# Reshaping a nanobody against a Leptospira DUF86 protein

The starting design is a 126-residue nanobody (VHH), modelled against a largely helical surface of a DUF86 domain-containing protein from Leptospira.

Target sequence: MDNKVQYLNQIIEIIDTKVTTFKQNKSRMHTTNYTAEKQVLTRTIEDAIKLAEDIKPVPFSLISDLKALIKQL

Starting nanobody: QVQLVESGGGPVEAGGSLRLSCAASGRTRFPFAMAWFRQAPGKEREFLSVLRWLLNTTSIADSVKGRFTMSRDPAKITVYLQMNGLKPEDTAVYYCAAKPPGYSSGLTSPEDYDDWGQGTQVTVSS

Modelled complex:
Amino acid sequence: MDNKVQYLNQIIEIIDTKVTTFKQNKSRMHTTNYTAEKQVLTRTIEDAIKLAEDIKPVPFSLISDLKALIKQL
Amino acid sequence: QVQLVESGGGPVEAGGSLRLSCAASGRTRFPFAMAWFRQAPGKEREFLSVLRWLLNTTSIADSVKGRFTMSRDPAKITVYLQMNGLKPEDTAVYYCAAKPPGYSSGLTSPEDYDDWGQGTQVTVSS
Repeated sequence: MDNKVQYLNQIIEIIDTKVTTFKQNKSRMHTTNYTAEKQVLTRTIEDAIKLAEDIKPVPFSLISDLKALIKQL
Repeated sequence: QVQLVESGGGPVEAGGSLRLSCAASGRTRFPFAMAWFRQAPGKEREFLSVLRWLLNTTSIADSVKGRFTMSRDPAKITVYLQMNGLKPEDTAVYYCAAKPPGYSSGLTSPEDYDDWGQGTQVTVSS
């Protein structure tokens, strides 16, 4: 098992959990909390994209979906 | 390698409903996509639906659109196929499949998927 792939999968699992919670709660958030949490999630997803770009072979389908996930926030 | 276990199949009368479940284990790989296929006797595996995991978006085959829907559990790696308005021609073995993150974008052919369950029988009586 590639250690980079294991680490990326752990990060993606964290992203999935946090985004799921964020989507469920965003209608009840104060504007300040919403903006702060969205910024943190966006940064985390962008970091995951950078990690994925270093994987061989490059997982283009995953990277595409991570970019689309940012747009869903 | 992910292990997939389907459940929820069985006999059902025409017009009835069933909900199939597919639970995944093997926590070292997060799925990119999970899909449902079916295979009637003497036929090739037919694509039914796919869910892109992170986006939580689905595509449904035209042949079952309006009757079948697919969803995921928010807390665990499990997908569901809700089947309504069942007909005798829906009789088949139903398979769950999973695709890890990768560079391939195909989602509707059996060859696109790395991991398969053993299937669950659905039998629709008239």

Numbering runs sequentially along each chain and follows no antibody scheme. Every structure here is modelled, and every verdict on binding is a prediction drawn from those models, with nothing measured.

In CDR1, the binder's T28 makes a backbone hydrogen bond to target N9, F30 lies against target I12, E13 and D16, and F32 covers target S61, L62 and D65. In CDR2, R52 forms a salt bridge with target D65, W53 hydrogen-bonds to target D16, L54 meets target I12, D16 and L66, and L55 rests on target D65, A68, L69 and Q72. Framework R72 pairs with target D16. In CDR3, P101 touches target L62 and G102 hydrogen-bonds through its backbone to target S61.

Each step is compared with the template, the best design so far.

## Step 1: positions 30 and 103

Replacing F with S at position 30 and Y with G at 103 leaves the calculation indifferent, and the template stays. S30 trades the ring's packing on target I12 and E13 for a hydrogen bond to target D16, while binder R29 gains a salt bridge with target E13. Y103 only grazed the target, and G103 makes no lasting contact. The polar gains may offset the lost packing.

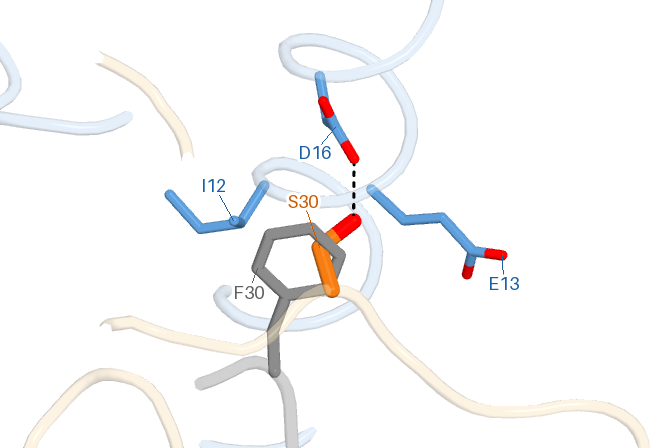
F to S at position 30 beside target I12, E13 and D16, with the old side chain gray, the new one orange and target residues blue. Dashes in these pictures mark polar contacts in a single prediction; the text counts only contacts that most of the models share.

## Step 2: positions 52 and 103

The pairing of R to K at position 52 with Y to F at 103 is strongly disfavored by the calculation. K52 keeps the salt bridge with target D65, and F103 settles against target P57 where tyrosine barely reached the surface. These contacts do not explain the decline.

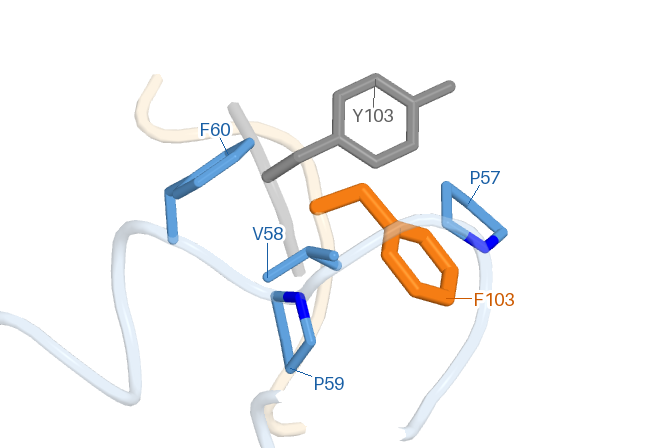
Y to F at position 103, with target P57, V58, P59 and F60.

## Step 3: positions 29, 30 and 52

Here R goes to F at position 29, F to S at 30 and R to L at 52, a set the calculation heavily disfavors. No reliable pose emerges. Leucine cannot replace R52's salt bridge with target D65, and F29 cannot form the bridge to target E13 that accompanied S30 in step 1. Either could contribute.

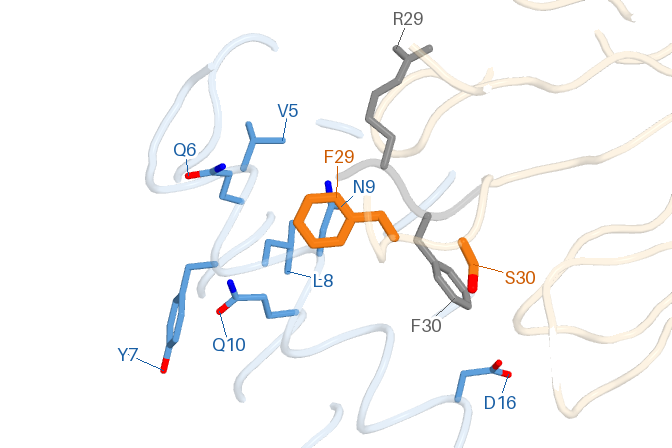
R to F at position 29 and F to S at 30, overlaid on the template's pose near target N9, Q10 and D16.

## Step 4: positions 30, 32 and 52

F to N at position 30, F to Y at 32 and R to K at 52 are together disfavored by a wide margin. N30 hydrogen-bonds to target D16, while Y32 and K52 both engage target D65. However, the packing of both phenylalanines disappears, as do the contacts of binder L55 and P101 with target Q72 and L62, respectively. The new hydrogen bonds seem poor compensation for so much lost packing.

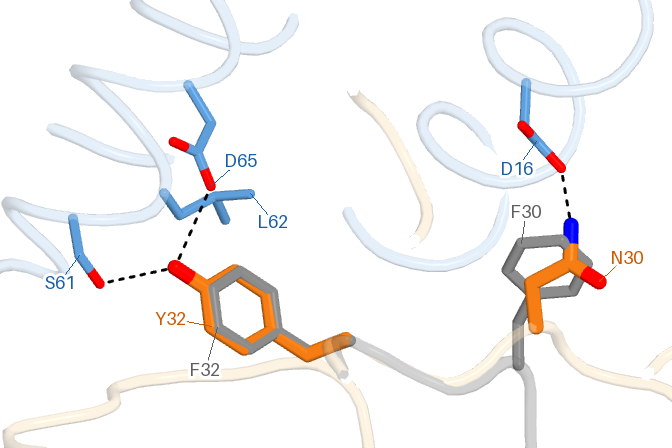
F to N at position 30 and F to Y at 32 near target D16, S61, L62 and D65, with the old binder overlaid on the new pose.

## Step 5: positions 55 and 102

The calculation strongly disfavors L to F at position 55 combined with G to K at 102. The model cannot place this variant with confidence. A rigid ring may fit poorly where L55 lay along target A68 and L69, or lysine may bring an unwelcome charge to the spot where G102 bonded with target S61.

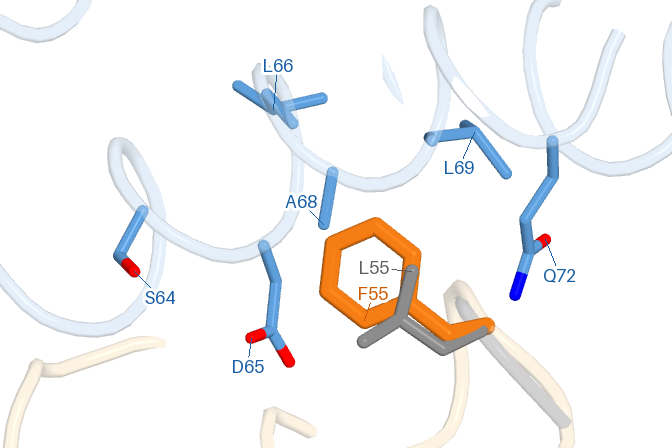
L to F at position 55, overlaid on the template's pose by target D65, A68, L69 and Q72.

## Step 6: positions 29 and 100

With R to L at position 29 and P to D at 100, the design is sharply disfavored. L29 packs on target N9, which arginine only brushed, and position 100 has no steady contact before or after. Elsewhere, binder F32 leaves target L62, and binder L54 leaves target I12 and D16. Removing proline might loosen CDR3 and disturb its neighbors.

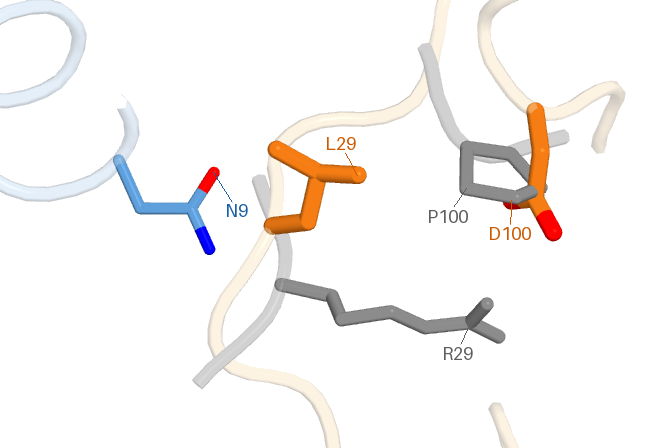
R to L at position 29 and P to D at 100, with target N9.

## Step 7: positions 27, 101 and 102

R to V at position 27, P to L at 101 and G to L at 102 are favored by the calculation, and all three enter the template. L101 keeps proline's contact with target L62 and extends to target N9 and I12. L102 exchanges glycine's hydrogen bonds to target S61 for packing on target V5 and P59. Position 27 still makes no steady contact. Binder R72 gains a hydrogen bond to target T20, while binder L54 loses target L66.

Covering this mostly nonpolar patch with leucines is a plausible source of the gain, though no replacement is tested alone.

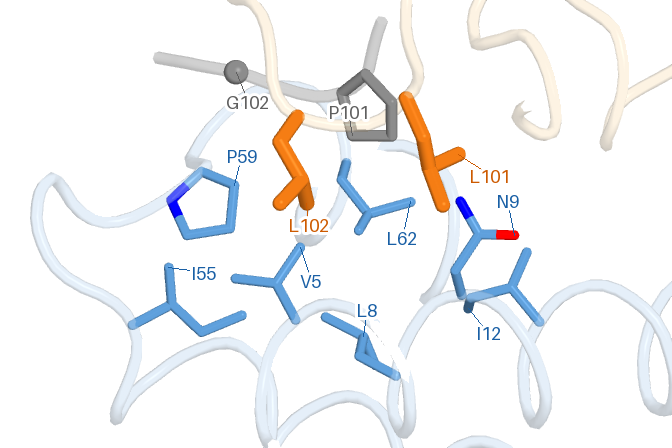
P to L at position 101 and G to L at 102, with target V5, N9, I12, P59 and L62.

## Step 8: positions 30, 55 and 103

Three aromatic replacements, F to Y at position 30, L to F at 55 and Y to F at 103, are heavily disfavored by the calculation. The pose is too uncertain to read contacts from. F55 recurs from step 5, casting suspicion on a ring beside target L69 without isolating its effect.

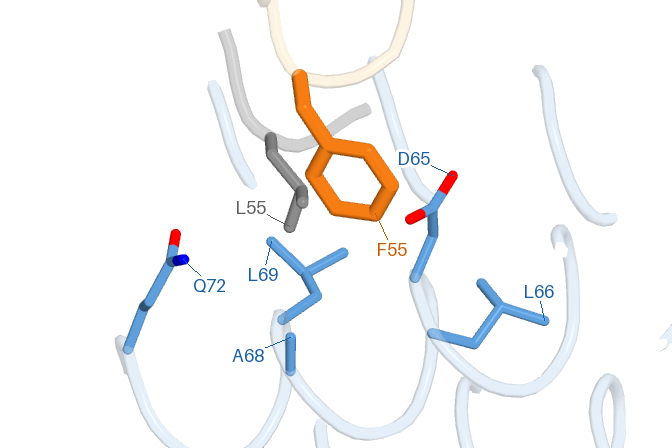
L to F at position 55, with target D65, A68, L69 and Q72.

## Step 9: positions 30 and 102

Changing F to D at position 30 and L to M at 102 is strongly disfavored, and yields no dependable pose. Aspartate would put a negative charge where F30 lay against target E13 and D16, so repulsion is a reasonable guess. Methionine may also cover target V5 and P59 less well than leucine.

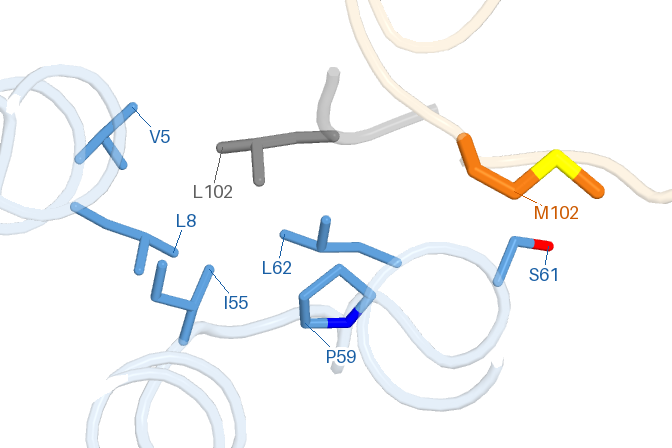
L to M at position 102, overlaid on the template's pose near target V5, P59 and L62.

## Step 10: positions 52 and 101

The calculation disfavors R to K at position 52 with L to M at 101. K52 retains the bridge to target D65, and M101 adds target L8 to leucine's contacts. Yet binder F32 loses target L62, and binder R72 loses its bond to target T20. Extra reach at one position may come at a cost elsewhere.

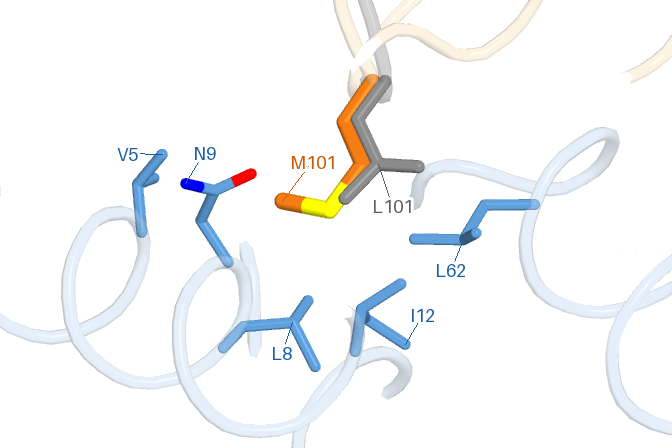
L to M at position 101, with target L8, N9, I12 and L62.

## Step 11: positions 52 and 54

When R to K at position 52 accompanies L to S at 54, the result is strongly disfavored. The binder finds no convincing placement. Serine is probably too small and polar to reproduce L54's packing on target I12 and D16, although K52 has also appeared only in disfavored variants.

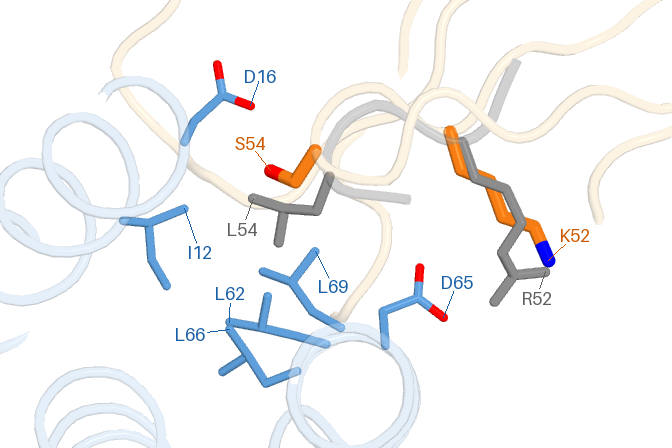
R to K at position 52 and L to S at 54, overlaid on the template's pose near target I12, D16 and D65.

## Step 12: positions 30 and 32

F to L at position 30 and F to R at 32 are favored by the calculation, and this variant becomes the template. L30 preserves the packing on target I12, E13 and D16, so that contact needs no ring. R32 keeps only target S61 among phenylalanine's partners.

Binder R29 now packs on target N9 and forms a salt bridge with target E13, and binder S104 hydrogen-bonds to the backbone of target F60. Binder R72 loses target T20, and binder L101 loses target N9. The benefit may come from neighbors settling differently, or from added positive charge near an acidic surface.

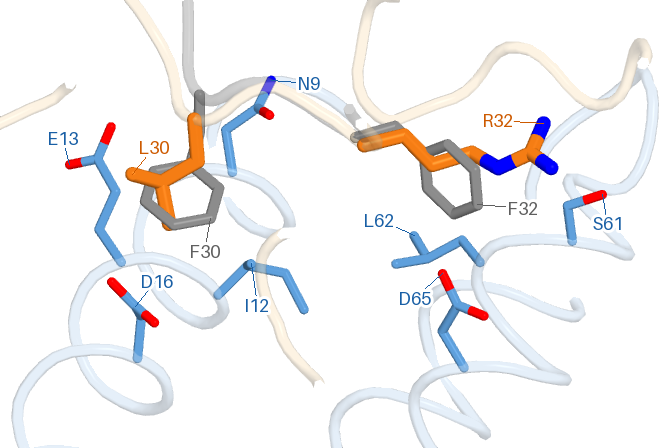
F to L at position 30 and F to R at 32, with target I12, E13, D16, S61 and D65.

## Step 13: positions 29, 53 and 102

The combination of R to K at position 29, W to N at 53 and L to F at 102 is disfavored by a large margin. The pose shifts. F102 spreads beyond target V5 and P59 to L8, N9, I12 and L62, and binder L54 reaches target L69. However, K29 pairs with target D16 instead of E13, N53 loses tryptophan's hydrogen bond to target D16, and binder L30 loses its packing. The CDR3 gain apparently cannot offset the disruption elsewhere.

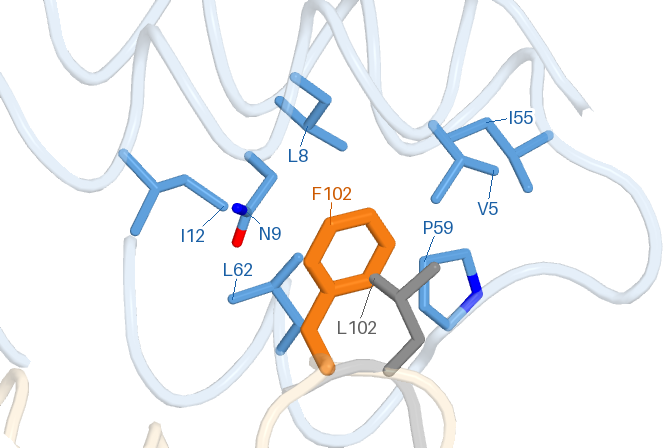
L to F at position 102, with target V5, L8, I12, P59 and L62.

## Step 14: positions 29, 30 and 101

R to F at position 29, L to S at 30 and L back to P at 101 make a design the calculation disfavors. F29 lies on target N9, Q10 and E13 but cannot keep the salt bridge. S30 swaps packing for hydrogen bonds to target E13, and P101 gives up target I12 and L62. Binder R32 gains a bridge to target D65, while binder L102 loses target P59 and binder S104 loses its backbone bond to target S61. Uncovering the nonpolar patch probably outweighs the polar gains.

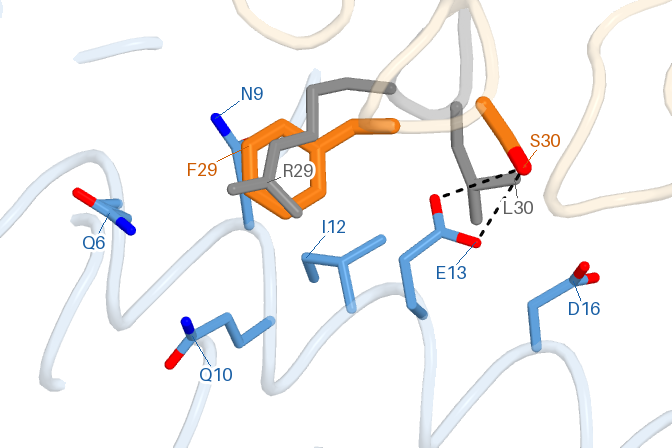
R to F at position 29 and L to S at 30, with target N9, Q10, I12 and E13.

## Step 15: positions 53, 55 and 103

The calculation heavily disfavors W to L at position 53, L to A at 55 and Y to L at 103. No trustworthy pose results. Leucine's side chain cannot donate W53's hydrogen bond to target D16, and alanine is likely too short to span target D65 to Q72 as L55 did. Y103 had only brushed target S61.

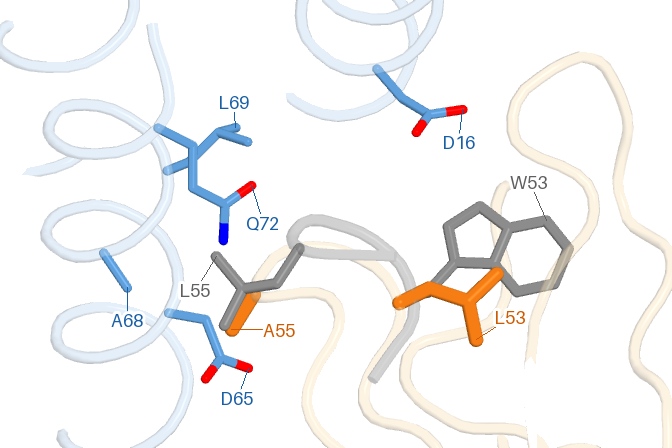
W to L at position 53 and L to A at 55, overlaid on the template's pose near target D16, A68, L69 and Q72.

## Step 16: positions 28, 54 and 101

Taken together, T to V at position 28, L to I at 54 and L to F at 101 are disfavored. V28, like threonine, only grazes target E13. I54 moves from target I12 and D16 to D65 and L66, and F101 trades target I12 for L8 and N9. Binder R29 and W53 lose their bonds to target E13 and D16, respectively. Side-chain shape seems to matter even when nonpolar character is kept.

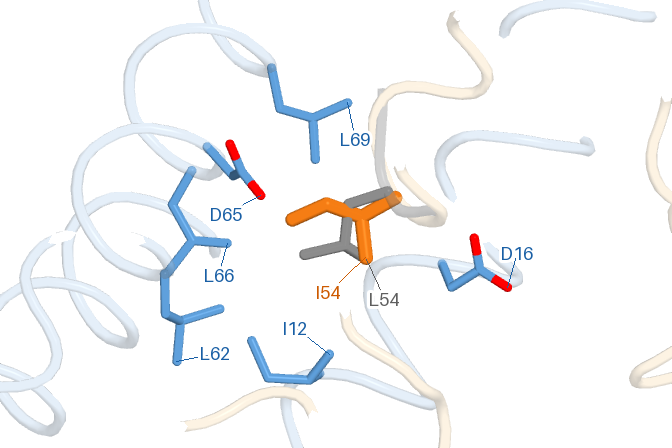
L to I at position 54, with target I12, D16, D65 and L66.

## Step 17: positions 30 and 32

L to Y at position 30 with R to V at 32 is strongly disfavored by the calculation. Y30 keeps leucine's packing and adds hydrogen bonds to target N9 and D16, but V32 leaves target S61 and scarcely reaches target D65. Binder R29 loses target N9 and E13, and binder L101 loses target I12. The larger ring may displace its neighbors, or the missing charge may matter.

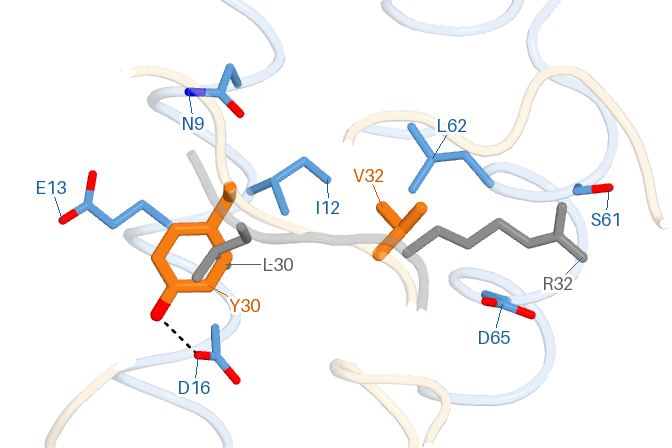
L to Y at position 30 and R to V at 32, with target N9, I12, E13, D16 and S61.

## What this target wants from a binder

The best design is the template from step 12, carrying V27, L30, R32, L101 and L102. The calculation strongly favors it over the start and models its interface with confidence.

Final nanobody: QVQLVESGGGPVEAGGSLRLSCAASGVTRLPRAMAWFRQAPGKEREFLSVLRWLLNTTSIADSVKGRFTMSRDPAKITVYLQMNGLKPEDTAVYYCAAKPLLYSSGLTSPEDYDDWGQGTQVTVSS

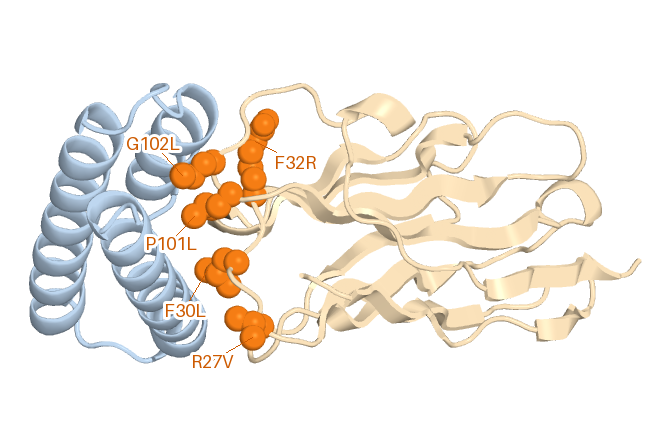
The whole final complex, with the target pale blue, the binder pale orange and side chains that differ from the start as orange spheres.

The predictions favor leucine-sized nonpolar side chains across the interface. Binder L30, L54 and L101 converge on target I12, with L101 also covering target L62. Binder L102 covers target V5 and P59, and L55 lies along target A68, L69 and Q72.

They also favor positive charges and hydrogen-bond donors facing the acidic residues: binder R29 for target E13, and W53 and R72 for target D16. Binder R32 and S104 hold the edge around target F60 and S61. Binder R52 seems worth keeping, since every variant replacing it is disfavored, although its bridge to target D65 is not among the final contacts.

The predictions argue against negative charge at binder position 30, shrinking positions 54 or 55, adding rings at 55, 101 or 102, and losing the donor at 53. Because replacements always come in groups, these remain inferences. Overall, the calculation tends to disfavor new contacts that cost neighboring residues their hold on the target.